# Designing a minibinder for a Tissierellia glutaredoxin domain-containing protein

Target sequence, possibly one domain of the protein: MISKKVVFGSKLCPDCIVMKNELDKRNIKYLYLDITENLANLKKFLKFRENRAFDFAKENGSIGIPAMVINDGEKIIFSIEEFDKLNK

Starting binder: MFSEEEEEEVARLLGLSPEEFETLADILKGMFGRFGVPPAQVEEIFEKLLKNDPELSDEEEERVLKFFRLLLEFAARERDEES

Structure prediction before any mutation:
Amino acid sequence: MISKKVVFGSKLCPDCIVMKNELDKRNIKYLYLDITENLANLKKFLKFRENRAFDFAKENGSIGIPAMVINDGEKIIFSIEEFDKLNK
Amino acid sequence: MFSEEEEEEVARLLGLSPEEFETLADILKGMFGRFGVPPAQVEEIFEKLLKNDPELSDEEEERVLKFFRLLLEFAARERDEES
Repeated sequence: MISKKVVFGSKLCPDCIVMKNELDKRNIKYLYLDITENLANLKKFLKFRENRAFDFAKENGSIGIPAMVINDGEKIIFSIEEFDKLNK
Repeated sequence: MFSEEEEEEVARLLGLSPEEFETLADILKGMFGRFGVPPAQVEEIFEKLLKNDPELSDEEEERVLKFFRLLLEFAARERDEES
């Protein structure tokens, strides 16, 4: 079964744009949720941000985007480099 | 300026747990701190987020905006002190 991928990002975030473009180039199916577009997307992100994968963001005061949430949180990654490691 | 009761009221209006509310506050501060977005622009973005939410009345929206406007102003003053 192909994994479900949800990417949380923002149009204000250059790294988020880079990840989105790279996934598009690879024809990877994912859902993109911009947390600055509506409150529902932001609230979904807030629930996942409780996951320990985000501890680094809490410690350094960052938002924690882009964040790819795989299979409703079984794995959460924050860069295309991390995504590549999962596919190896 | 930020009493526990005021925080709880705003969190309740947004439908957020206390932890989710703190995360929201951190995200808004991070927009101007990490993305370089001016505080006034962060406030405008948040206002649009609230207006797109069909569950908030105009009165509830204004109360939430007032709270976060003050929060962003305070955070911006602290950042200027580190220059």

The site combines a helical face of the target (L39, L42, L46, R49, E50) with nearby loops (L12, C13, T36, S62, I63). The binder meets it mainly with helices 2 and 3.

All structures and outcomes here are computed, not measured. Each round makes replacements in the parent, the best binder so far.

## Round 1

Problem: Would T23→S, in helix 2, hurt the binder's grip on the target?

Solution: No, the predicted grip improves, and S23 is carried forward. Threonine rests against target L46 and R49. Serine leaves L46 but hydrogen-bonds to R49, while binder D26 gains a salt bridge to that arginine. Dropping the methyl group may let these polar partners meet.

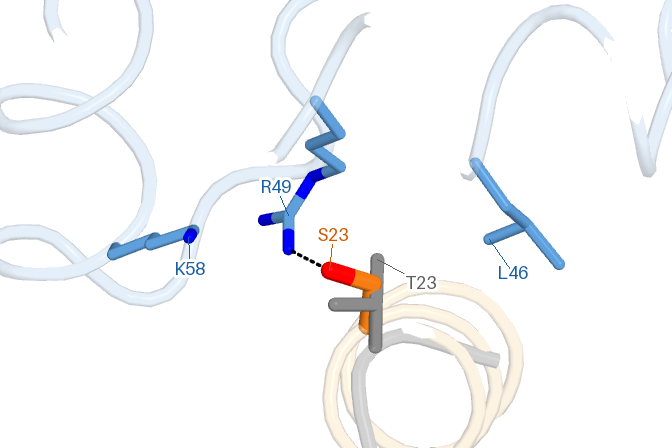
T23→S beside target L46, R49 and K58, with the old side chain gray, the new one orange and target residues blue. Only one of the repeated predictions is pictured each time, with dashes for its possible hydrogen bonds; the text follows the consensus of the predictions, so the two can differ.

## Round 2

Problem: What happens to binding with L49→M, in helix 3?

Solution: It likely stays put, and the parent stands. Methionine keeps leucine's contacts with target T36 and N38 and also reaches L39 and L42. However, binder M31 loses target L12 and binder I45 loses T36, perhaps cancelling the gain.

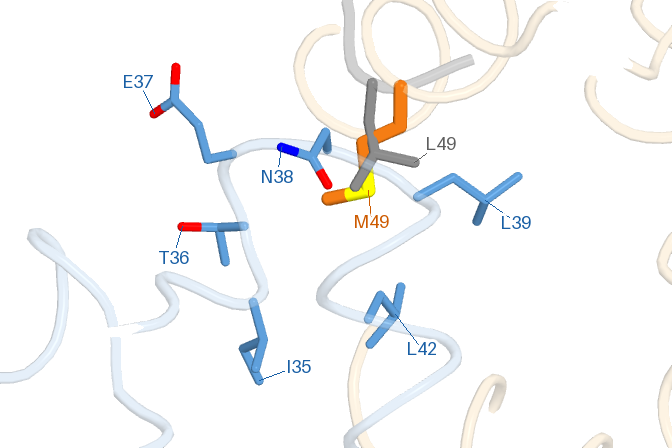
L49→M near target T36, N38, L39 and L42.

## Round 3

Problem: True or false: E20→Q/F35→L/L70→A would cost the binder some binding.

Solution: False; predicted binding rises, and this becomes the parent. In helix 2, Q20 gives up a salt bridge to target K47 but turns repulsion from E50 into a hydrogen bond. L35 retains target L12, C13 and I63, losing I65. Position 70, in helix 4, has no lasting target contact either way. Charge relief is a plausible cause, though no replacement is tested alone.

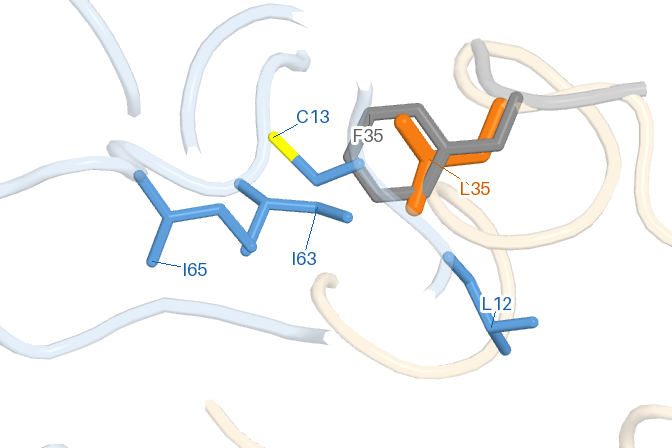
F35→L among target L12, C13, I63 and I65.

## Round 4

Problem: Does L50→K, in helix 3, give stronger binding than the parent's?

Solution: No, predicted binding weakens sharply. Leucine only grazes target L39, and lysine makes no lasting contact, so direct contacts explain little. Binder S23 and L49 also lose some packing, suggesting that leucine helps hold the binder's helices in position.

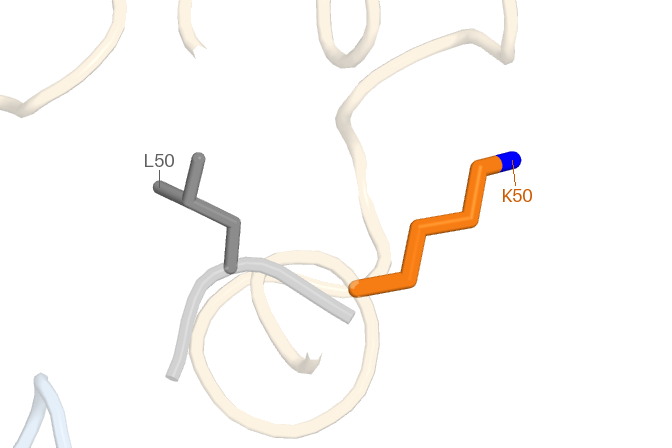
L50→K, with the old binder laid onto the new pose and no target residue near enough to draw.

## Round 5

Problem: E19→L/S23→I/L35→E would impair recognition of the target. True?

Solution: True, modelled recognition suffers greatly. L19 forfeits the salt bridge to target K58. I23 touches more residues but cannot hydrogen-bond to target R49. E35 keeps only target I63, losing L12 and C13; a charge probably suits this nonpolar patch poorly.

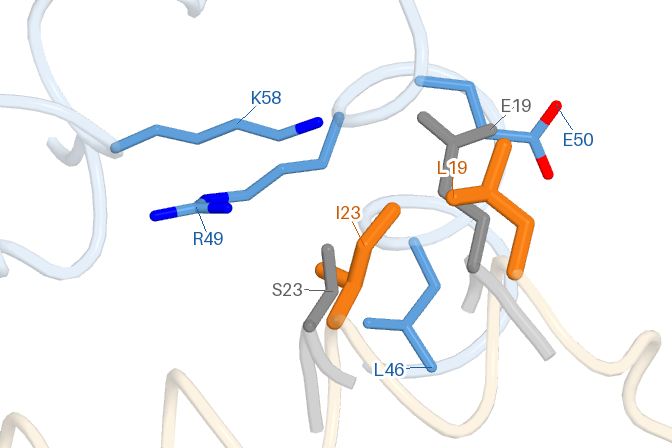
S23→I and E19→L near target L46, R49, E50 and K58.

## Round 6

Problem: Would L14→Q/I27→M/L50→V hurt the binder's grip?

Solution: Yes, the prediction is far worse, with no reliable placement of the binder. In the parent, L14 in helix 1 hydrogen-bonds through its backbone to target K43, and I27 lies against target F45, R49 and I63. L50 is again replaced, but blame cannot be assigned.

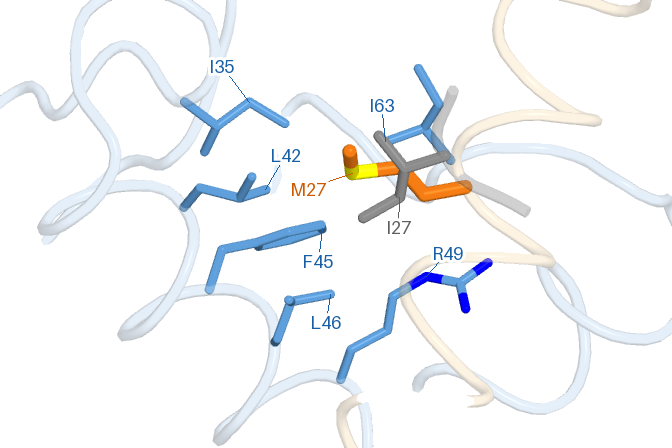
I27→M with target F45, R49 and I63.

## Round 7

Problem: What happens to binding with L16→M/R34→K/D53→V?

Solution: It likely goes down. The loop residues keep their target partners, M16 with K43 and L46, and V53 with L39. K34 preserves arginine's hydrogen bond to the target N60 backbone. The losses appear elsewhere, possibly through a shift of helix 2: binder E19 and Q20 lose their polar links to target K58 and E50.

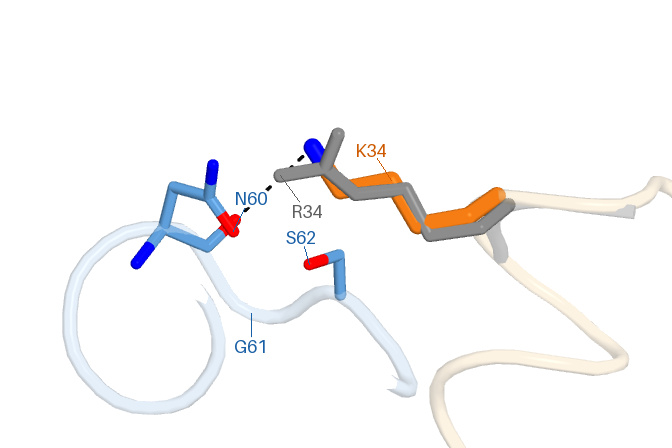
R34→K beside target N60, G61 and S62.

## Round 8

Problem: True or false: E19→K/S23→D/I27→F would cost the binder some binding.

Solution: True, much predicted binding is lost. D23 forms salt bridges with target R49 and K58, but K19 now sets a positive charge beside K58. The bulkier F27 trades target F45 and R49 for I35 and L42. Repulsion or crowding may outweigh the new bridges.

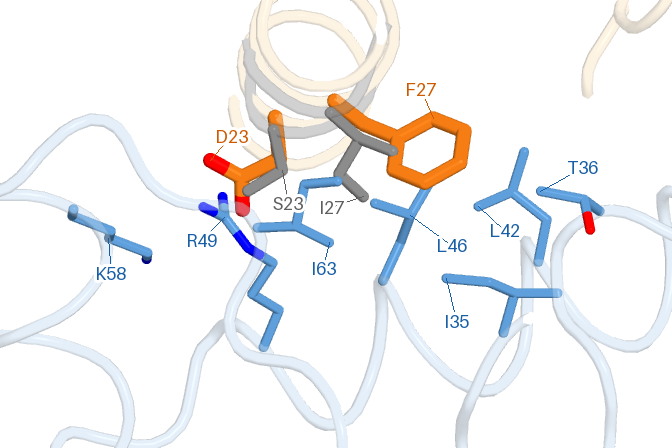
I27→F and S23→D near target I35, L42, R49, K58 and I63.

## Round 9

Problem: Does L14→Y/Q20→Y/L24→Y give stronger binding than the parent's?

Solution: No, predicted binding is much weaker. Y24 adds target L39 to its contacts with L42 and L46. Yet Y14 and Y20 hold no lasting contacts, so the hydrogen bonds to target K43 and E50 disappear. Three large rings may not fit along this helical face.

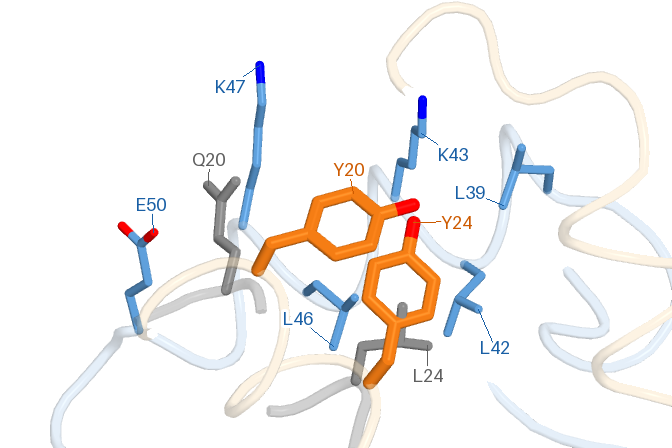
L24→Y and Q20→Y facing target L39, L42, L46 and E50.

## Round 10

Problem: S17→N/S23→Q/L35→F would impair recognition. True?

Solution: True, and severely, according to the prediction. N17, in a loop, gains a hydrogen bond to target E50, Q23 retains the one to R49, and F35 regains target I65. Binder Q20 slips off target L46, but the contacts hardly explain so large a drop.

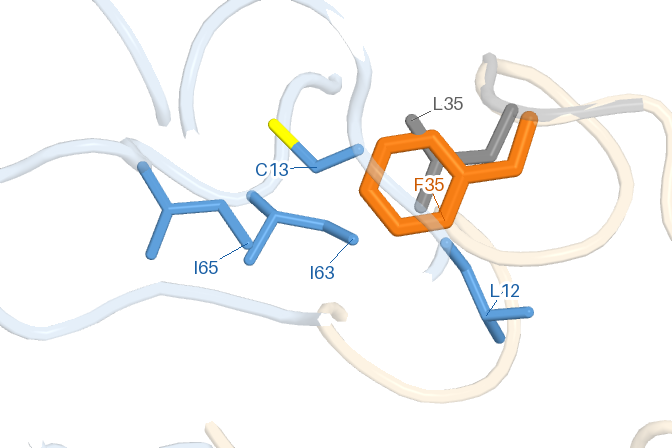
L35→F among target L12, C13, I63 and I65.

## Round 11

Problem: Would Q20→L/L24→I/V37→I hurt the binder's grip?

Solution: Yes, the predicted grip weakens greatly. L20 lies against target L46, K47 and E50 but cannot hydrogen-bond to the glutamate. I24 loses target L42, while I37, in a loop, settles against target L12. Added nonpolar contact apparently fails to compensate.

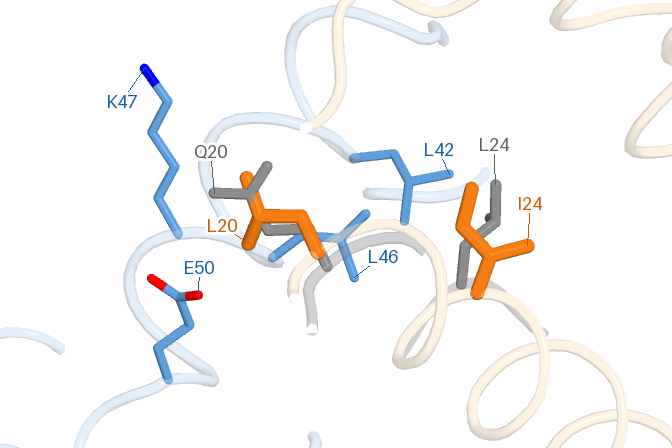
Q20→L and L24→I near target L42, L46, K47 and E50.

## Round 12

Problem: What happens to binding with S23→A/L35→F/A70→L?

Solution: It likely falls. A23 still touches target R49 but lacks the hydroxyl to bond with it. F35 exchanges target L12 for I65, L70 stays away from the interface, and binder E19 loses target K58. Because two earlier replacements are also reversed, the serine's contribution cannot be separated.

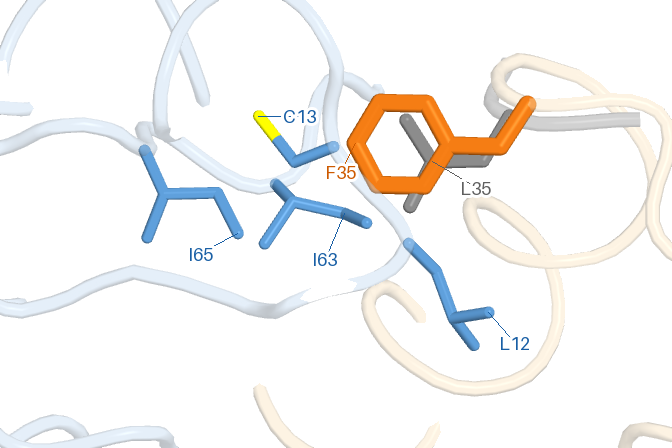
L35→F beside target L12, C13, I63 and I65.

## Round 13

Problem: True or false: I27→V/L49→M/N52→E would cost the binder some binding.

Solution: False; predicted binding improves, and this becomes the parent. The smaller V27 keeps only target I63. M49 gives up target E37 and reaches L39 and L42, while E52, in helix 3, merely brushes E37. Binder R34 adds a hydrogen bond to the target G61 backbone. Methionine alone made little difference in round 2, so the gain probably depends on the other replacements or their combination.

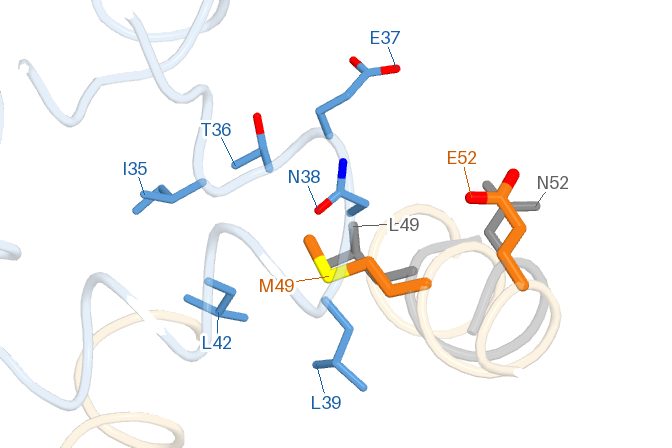
L49→M and N52→E near target E37, N38, L39 and L42.

## Round 14

Problem: Does S17→T/F46→M/K66→E give stronger binding than the parent's?

Solution: No, predicted binding weakens. T17 loses the hydrogen bond that serine makes to target E50 in this parent. M46 gives up a faint contact with target L39, and position 66 stays clear of the target. Binder R34 also loses target G61, hinting at a wider shift.

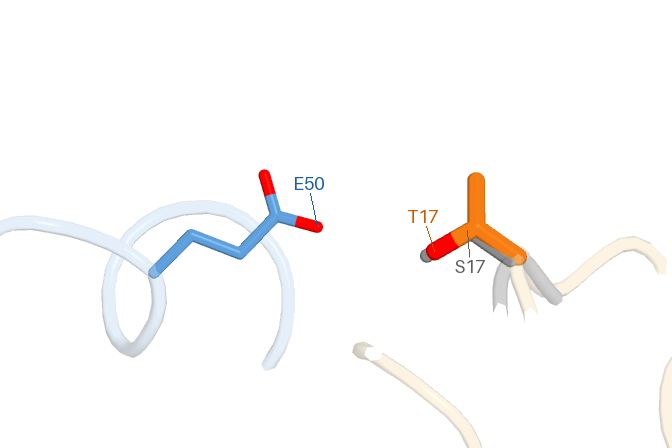
S17→T beside target E50.

## Round 15

Problem: S23→E/G30→K/M49→T would impair recognition. True?

Solution: True; the prediction is far worse and yields no dependable binding arrangement. In the parent, S23 bonds to target R49, G30 skims I63, and M49 reaches L39 and L42. Longer side chains on helix 2 might crowd the target, and threonine might be too short, but these remain guesses.

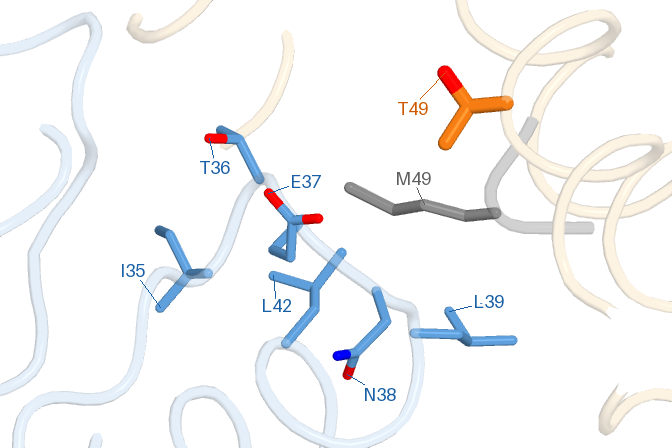
M49→T laid onto the earlier design's pose, near target T36, N38, L39 and L42.

## Round 16

Problem: Would S23→D/V27→E/M49→Y hurt the binder's grip?

Solution: Yes, the predicted grip is far poorer, and the binder's position is uncertain. The replacements exchange the hydroxyl facing target R49 for an acid, put a charge where valine meets target I63, and swap flexible methionine for a rigid ring. Any could contribute.

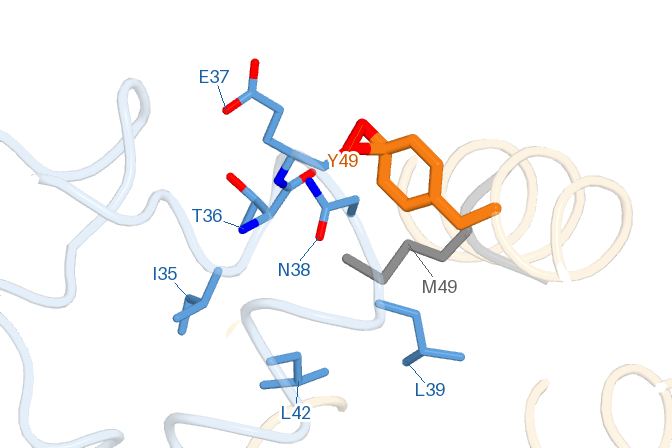
M49→Y with target T36, N38, L39 and L42.

## What this target wants

The best design comes from round 13 and carries E20→Q/T23→S/I27→V/F35→L/L49→M/N52→E/L70→A. It is predicted to bind far better than the start, with a confidently modelled interface.

Final binder: MFSEEEEEEVARLLGLSPEQFESLADVLKGMFGRLGVPPAQVEEIFEKMLKEDPELSDEEEERVLKFFRALLEFAARERDEES

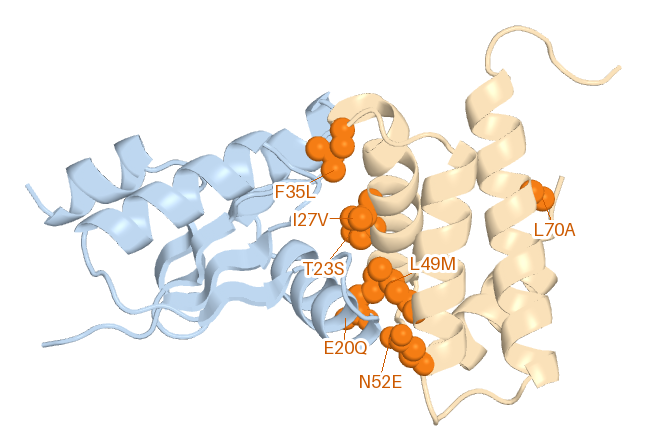
The final complex, with the target pale blue, the binder pale orange and side chains that differ from the start as orange spheres.

The predictions favor polar partners along the target's charged edge: binder S23 for R49, S17 and neutral Q20 for E50, and acidic E19 for K58. Binder R34 bonds to the target backbone at N60 and G61.

For the nonpolar patches, they favor moderately sized hydrophobic side chains: binder L16 and L24 against target L46, V27 and L35 against I63, and methionine or leucine at 49 beside T36 and N38.

They disfavor lysine in place of binder L50, despite that leucine's slight contact. With less certainty, since these replacements come in groups, they also disfavor charges at binder 27 or 35, aromatic rings at 20, 24 or 27, and side chains larger than serine at 23. Extra contacts alone do not ensure better predicted binding.